Q: A tyrosine on a helix, with an arginine one turn along, marks this site on a cytoplasmic protein from a Phycisphaerae bacterium. The binder is a nanobody, and both chains are numbered sequentially.

Target: MSDSEQPKLELEYPCQWEYRVIGGDEAAMRAAIEEVMEGRSHEVMAGGASAGGKWLTLIVTLEVVDEEERLALYEGLRNHEAIKIVL

Starting nanobody: EVQLVESGGGLVQPGGSLRLSCAASGSIYRVIDAAWYRQAPGKGRELVAGINDEDFKVYADSVKGRFTISRDNAKNTLYLQMNSLRPEDTAVYYCAFLIVFGRNRGVLTYWGQGTLVTVSS

In silico complex, binder last:
């Protein structure tokens, strides 16, 4: 078996993409998102109500232009201390 | 091709228990982060519990102490043990996996189809 036998993601770029980030400090999470986005146009929405919840979800939506960008943004979000889970 | 198969839902009386499972099948390298969400009729989808690749766990306040998230990495399966169920836990429960397809090359989030949990006397 030669090269390239692992599955590949086949997304059509550019496309709208959504990251769900979970953390315990909304202000810190929003600051982290702004830092990772580096001025890219994006939207951030609350990911549903959890009455008095310590943990919250923010949904970050933007147009990504290729797989390299999509994966780099995943890594940026994952590596930020304010963000505990990225989906 | 990756598929998430949820199971374990059903009808249960208040105070009862259910265990939800979510198994990933297909050609994957590993699961990194995972979570359970739920959506009650007429409401938005809300976080129930999450677990990251370092086994750090988070729970919505409404379920803390009653629900336990866990996983079996060898089977690529996520679990939600739900104890002391209440009518307000009635919802469709969805699993979500962040999946890597090869040595951190491809990363994509997959959602299950949902499994209904009804808590009613």
């Amino acid at each position: 078996m030669s090269d390239s036998e692992q599955p590949k993601l086949e997304l059509e770029y550019p496309c709208q993409w959504e990251y769900r980030v979970i953390g315990g400090d909304e202000a810190a999470m929003r600051a982290a998102i702004e830092e990772v986005m580096e001025g890219r146009s994006h939207e951030v929405m609350a990911g549903g109500a959890s009455a008095g919840g310590k943990w919250l979800t923010l949904i970050v939506t933007l147009e990504v232009v290729d797989e390299e960008e999509r994966l780099a943004l995943y890594e940026g979000l994952r590596n930020h201390e304010a963000i505990k889970i990225v989906l | 091709e990756v598929q998430l198969v949820e199971s374990g839902g059903g009808l249960v009386q208040p105070g009862g228990s259910l265990r939800l499972s979510c198994a990933a099948s297909g050609s994957i390298y590993r699961v990194i982060d995972a979570a359970w969400y739920r959506q009650a009729p007429g409401k938005g989808r809300e976080l129930v519990a999450g677990i990251n690749d370092e086994d750090f766990k988070v729970y919505a306040d409404s379920v803390k102490g009653r629900f336990t998230i866990s996983r079996d990495n060898a089977k690529n399966t996520l679990y939600l043990q739900m104890n002391s169920l209440r009518p307000e836990d009635t919802a469709v429960y969805y699993c979500a996996f962040l999946i890597v397809f090869g040595r951190n090359r491809g990363v994509l989030t997959y959602w299950g189809q949902g499994t209904l949990v009804t808590v009613s006397s």

How do they meet?

A: The binder's CDR3 lies against that tyrosine, Y74, and the target's L9 and W17. CDR1 and CDR2 reach the target's R78 and its strand from K84 to L87. All structures and outcomes here are computed, with nothing measured. Each mutant is built on and compared with the incumbent, the best design so far.

Q: What happens with the binder swaps N to L at position 52, F to Y at position 101 and L to F at position 108?

A: Computed binding goes down sharply, and no reliable pose emerges. Leucine cannot make the side-chain hydrogen bond that N52 in CDR2 offers the target's K84 backbone, though any of the swaps could be responsible.

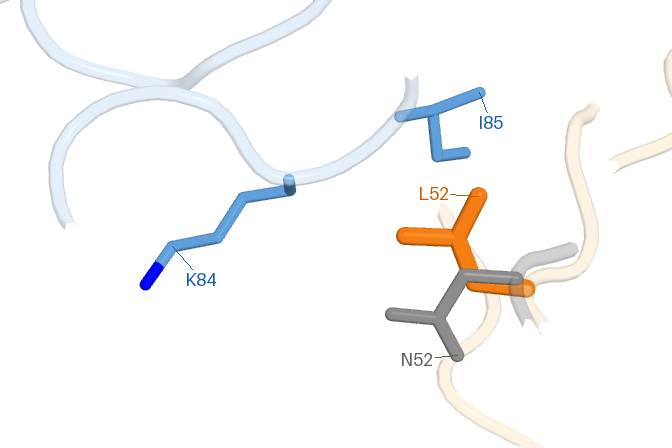
N to L at position 52, overlaid on the earlier pose near K84 and I85, with the old side chain gray, the new one orange and target residues blue. Each close-up shows one of several predicted models, with close polar atoms joined by dashes; the discussion ignores those that don't recur across predictions.

Q: And S to L at position 27?

A: It is predicted to be neutral. Neither side chain at this CDR1 position keeps a steady hold on the target.

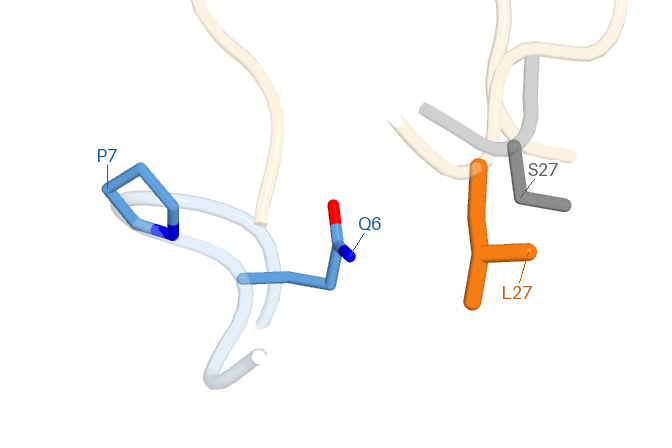
S to L at position 27, with the target's Q6 and P7.

Q: What about D to W at position 33?

A: Predicted affinity decreases greatly, leaving the pose uncertain. D33 in CDR1 rests on the target's I85 and hydrogen-bonds to its V86 backbone. A bulky indole probably cannot fit that polar spot on the strand.

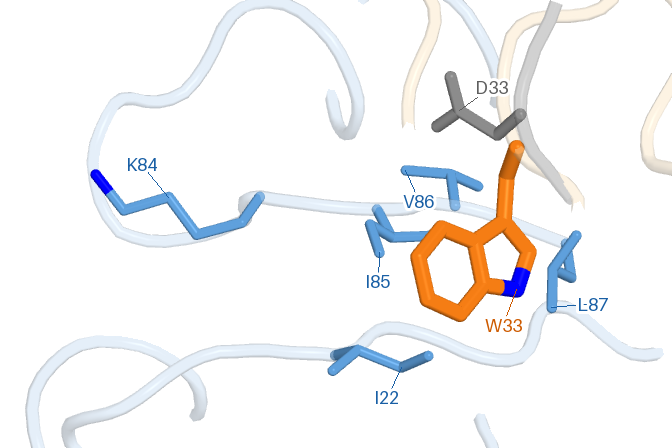
D to W at position 33, overlaid on the earlier pose near the target's I85 and V86.

Q: Take G to M at position 50, G to L at position 102 and V to Y at position 107.

A: The modelled interface deteriorates, with no dependable pose. The binder's V107 sits against the target's Y74, and G50 grazes its I85. Larger side chains might crowd either place, but the swaps cannot be separated.

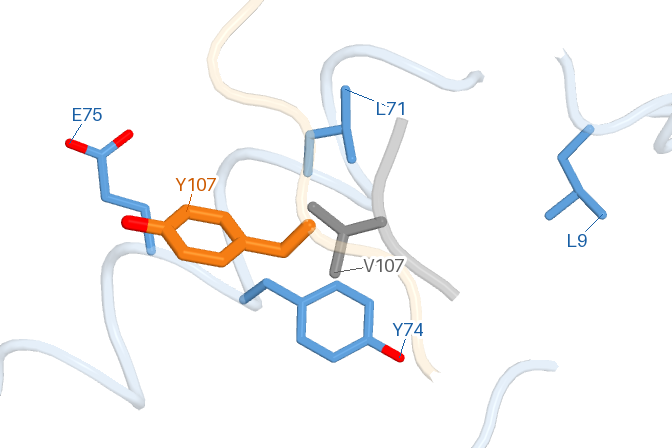
V to Y at position 107, with the target's L9, L71, Y74 and E75.

Q: How does I to F at position 51 fare?

A: Computed binding is about the same. Either residue at this CDR2 position only brushes the target's I85.

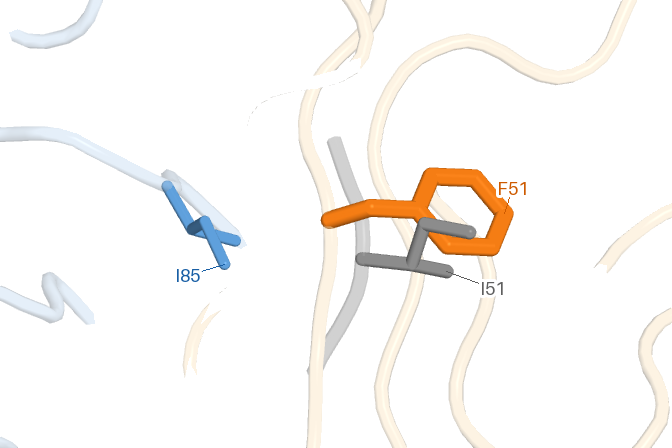
I to F at position 51, with the target's I85.

Q: What of I to V at position 32, G to F at position 50 and G to N at position 106?

A: The combination is predicted to be strongly deleterious, and its placement is unresolved. It shortens the binder's I32, which leans on the target's R78, and again adds bulk near the target's I85. Either could contribute.

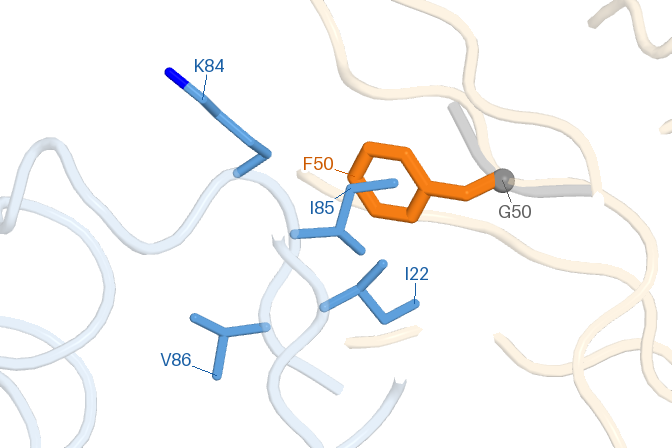
G to F at position 50, overlaid on the earlier pose near the target's I22 and I85.

Q: And I to L at position 51?

A: Predicted affinity hardly moves. Leucine also just skims the target's I85, and a new contact between the binder's A96 and the target's L87 brings no clear benefit.

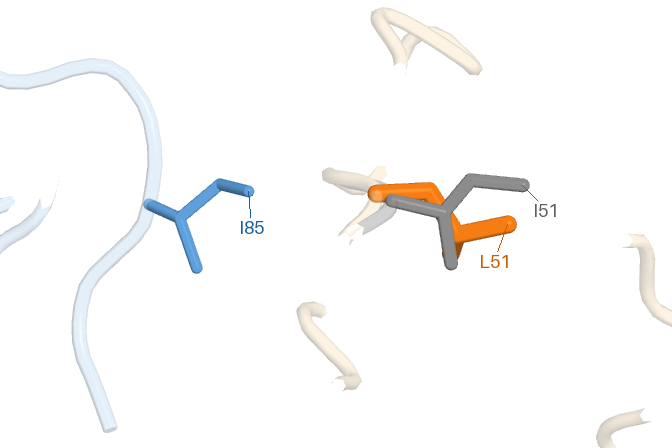
I to L at position 51, with the target's I85.

Q: What does L to M at position 98 do?

A: The swap is predicted to be neutral. This CDR3 residue keeps the target's Y74 and extends to its V86 and L87, while the binder's I32 also reaches Y74. Methionine's flexibility may offset the wider contact.

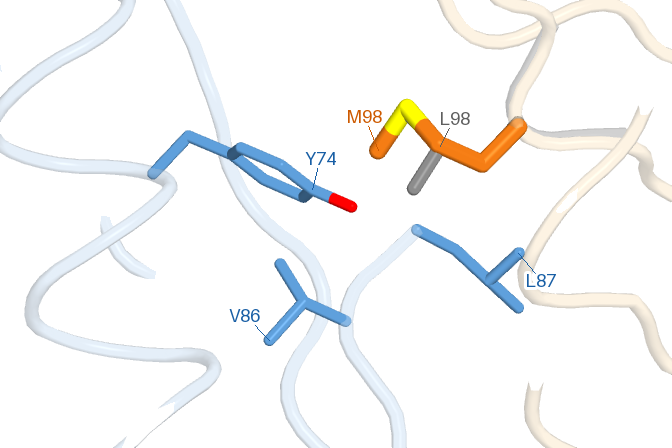
L to M at position 98, with the target's Y74, V86 and L87.

Q: Consider D to Y at position 33 with F to E at position 56.

A: Computed binding goes far down, and no pose is trustworthy. A ring again replaces the binder's D33, while a charge replaces F56, the CDR2 ring lying on the target's W55 and K84. Both plausibly hurt.

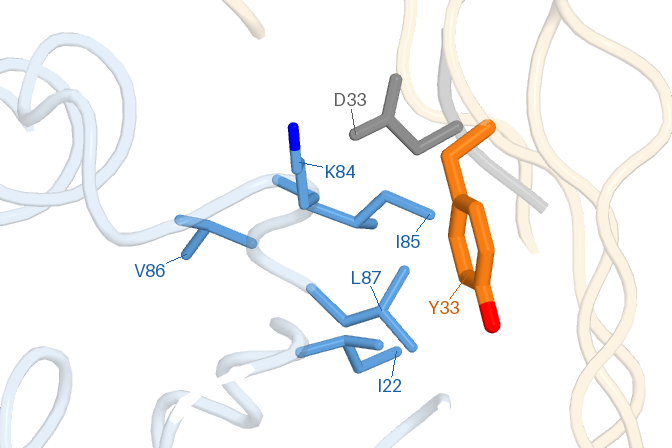
D to Y at position 33, with the target's I22 and K84 through L87.

Q: How about N to L at position 52, F to M at position 101 and G to W at position 106?

A: The modelled interface deteriorates badly, with no convincing pose. The binder's F101 and G106 only graze the target's L9. Losing N52's bond to the target's K84 is again a suspect, but is never tested alone.

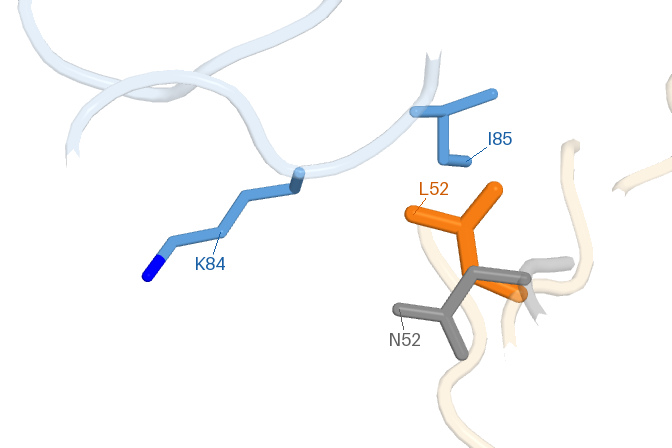
N to L at position 52, overlaid on the earlier pose near the target's K84 and I85.

Q: And V to I at position 107?

A: Predicted affinity increases, making this the incumbent. The CDR3 residue keeps its backbone hydrogen bond to the target's R70 and its contact with Y74, and now meets L71. The extra carbon probably fills this hydrophobic helix face more snugly. The binder's A96 also touches the target's L87.

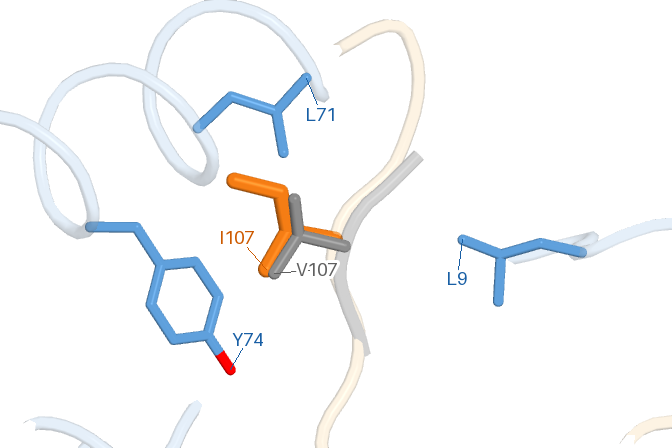
V to I at position 107, with the target's L9, L71 and Y74.

Q: What about L to M at position 98, I to V at position 107 and L to V at position 108?

A: Computed binding goes down steeply. The binder's V107 still reaches the target's L71 here, so that contact alone guarantees little. V108 gives up the target's W17 and scarcely reaches L9, a likely cost. The binder's I32 leaves the target's R78 and T109 loses a hydrogen bond to the target's Y74, although D33 gains a salt bridge to R78.

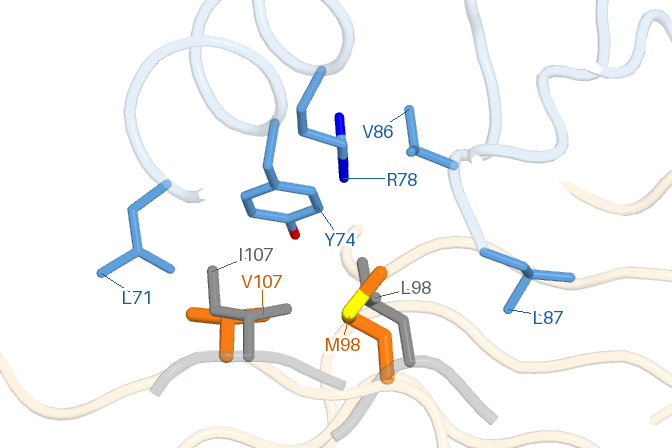
I to V at position 107 and L to M at position 98, with the target's L71, Y74, R78, V86 and L87.

Q: Take I to V at position 32 with D to E at position 33.

A: The pair is predicted to be highly deleterious. The binder's E33 keeps the strand contacts and pairs with the target's R78, and D61 bonds to the target's K54 backbone. However, V32 loses R78, and T109 loses its bond to the target's Y74. The new polar contacts apparently cannot compensate.

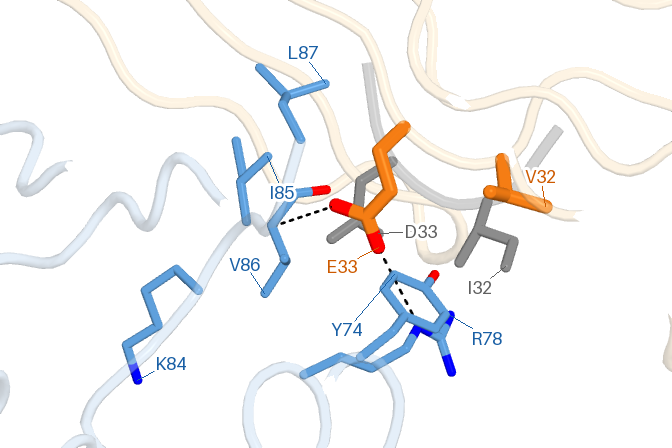
D to E at position 33 and I to V at position 32, with the target's Y74, R78 and V86.

Q: What follows from A to M at position 34 and G to N at position 106?

A: The modelled interface improves, and this mutant becomes the incumbent. Where glycine only brushed the helix, the binder's N106 hydrogen-bonds to the target's R70. M34, like alanine, has little contact with the target's I85 and L87, while the binder's L98 gains L87. The hydrogen bond is an appealing explanation, though neither swap is isolated.

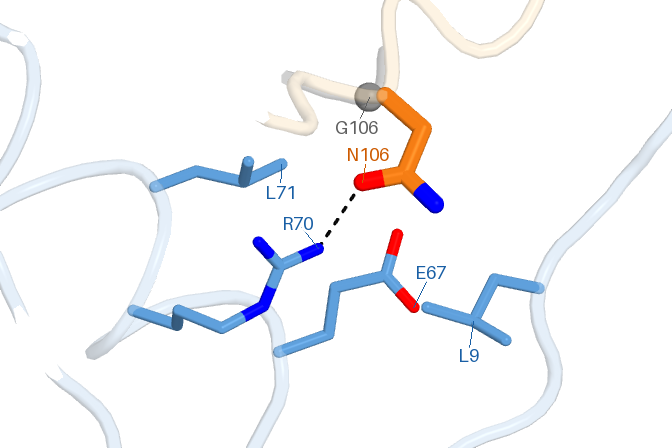
G to N at position 106, with the target's L9, E67, R70 and L71.

Q: And G to N at position 102 with N to K at position 106?

A: Predicted affinity decreases. The binder's K106 trades the bond to the target's R70 for salt bridges to E10 and E67 and contact with L9. The binder's L98 loses the target's L87, and position 102 stays unengaged. Exposed salt bridges often gain little, because water competes for both charges.

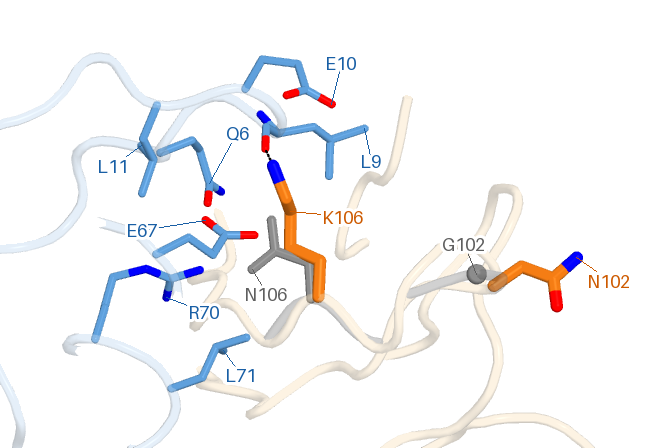
N to K at position 106 and G to N at position 102, with the target's L9, E10, E67 and R70.

Q: What about I to L at position 32, D to G at position 55 and L to F at position 108?

A: Computed binding goes up, giving a new incumbent. The binder's F108 keeps the target's L9 and W17 and spreads onto P7, K8, L11 and R70. The binder's L32 holds the target's R78, D33 forms a salt bridge with it, and G55 stays clear. The broad ring probably suits this largely hydrophobic patch, but it has partners here and also appeared in a mutant predicted to be far weaker.

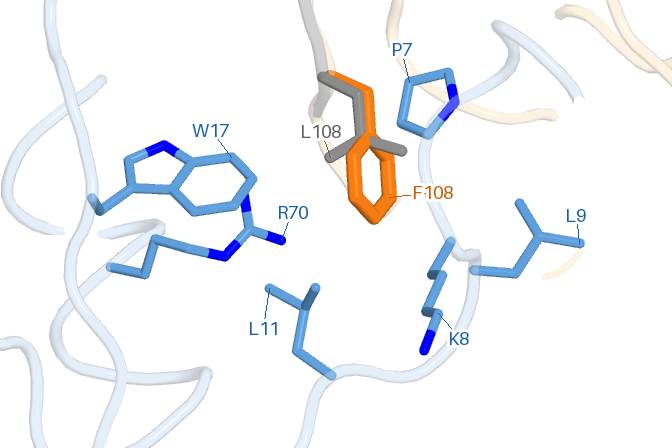
L to F at position 108, with the target's P7, K8, L9, L11, W17 and R70.

Q: How does L to V at position 98 fare?

A: The modelled interface deteriorates markedly. Valine keeps the target's Y74 and L87 but loses V86, and the binder's N52 loses its bond to the target's K84. Since methionine was tolerated, this position seems to need reach.

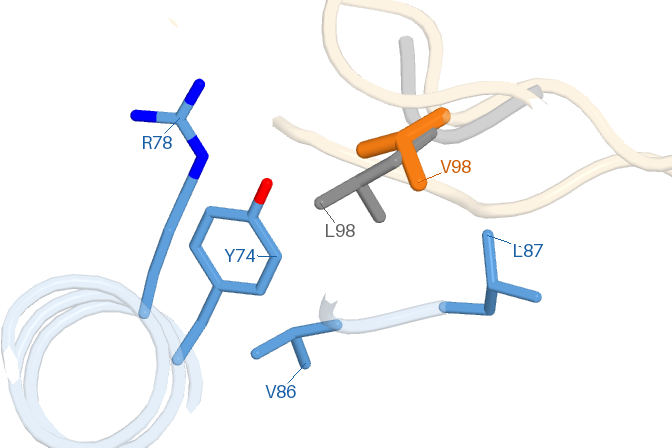
L to V at position 98, with the target's Y74, R78, V86 and L87.

Q: And V to M at position 58?

A: Predicted affinity is essentially unchanged. The CDR2 methionine adds the target's I22 and K84 to W55 and I85, so the contacts do not explain the flat result.

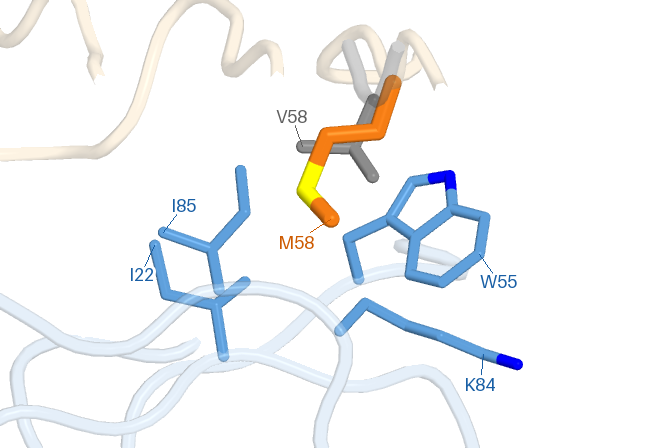
V to M at position 58, with the target's I22, W55, K84 and I85.

Q: Consider L to E at position 32, T to V at position 109 and Y to M at position 110.

A: Together they are predicted to be very deleterious. The binder's E32 bonds to the target's Y74 and R78, and V109 keeps the target's L87, but M110 lets go of the target's Q6. The binder's N52 and F108 also lose the target's K84 and R70, respectively. Those losses may outweigh the added charge pair.

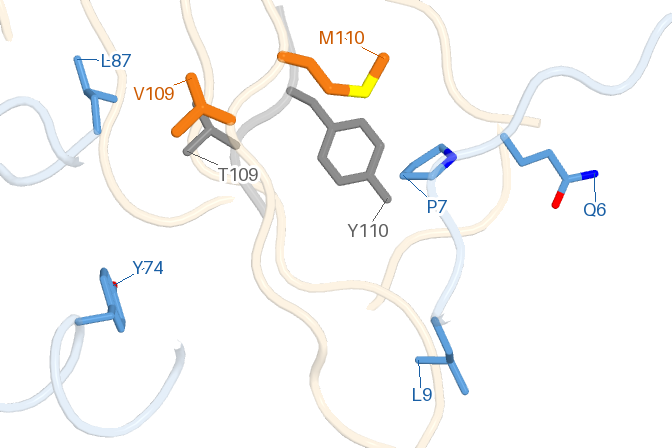
T to V at position 109 and Y to M at position 110, with the target's Q6, Y74 and L87.

Q: Which design is best overall?

A: The incumbent carrying L32, M34, G55, N106, I107 and F108. Its predicted binding is far better than the start's, with a confidently modelled interface.

Final nanobody: EVQLVESGGGLVQPGGSLRLSCAASGSIYRVLDMAWYRQAPGKGRELVAGINDEGFKVYADSVKGRFTISRDNAKNTLYLQMNSLRPEDTAVYYCAFLIVFGRNRNIFTYWGQGTLVTVSS

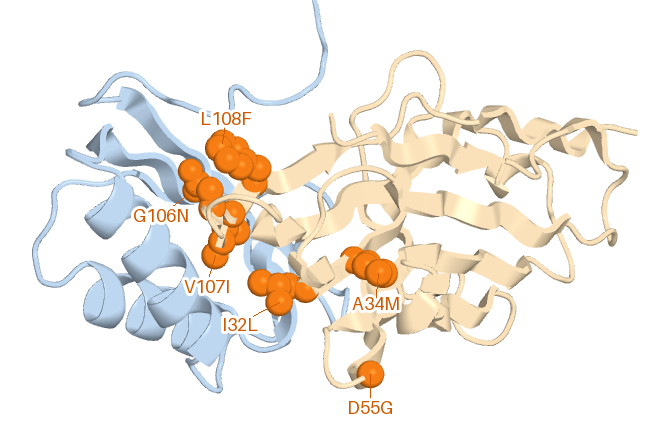
The whole final complex, with the target pale blue, the binder pale orange and side chains that differ from the start as orange spheres.

Q: What does this target want from a binder?

A: The predictions favor hydrophobic CDR3 side chains with enough reach: isoleucine at 107 against the target's L71 and Y74, leucine or methionine at 98 across Y74, V86 and L87, and probably phenylalanine at 108 over L9 and W17.

The best model also has the binder's D33 and N52 bonding to the target's strand backbone, N106 bonding to its E67 and R70, and F56 and V58 covering its W55. The binder's L32, D33 and D53 surround the target's R78.

The predictions argue against tryptophan at binder position 33 and valine at 98. Less certainly, since these come in combinations, they disfavor bulk at 50, leucine at 52, valine at 32 or 108, and trading established contacts for salt bridges.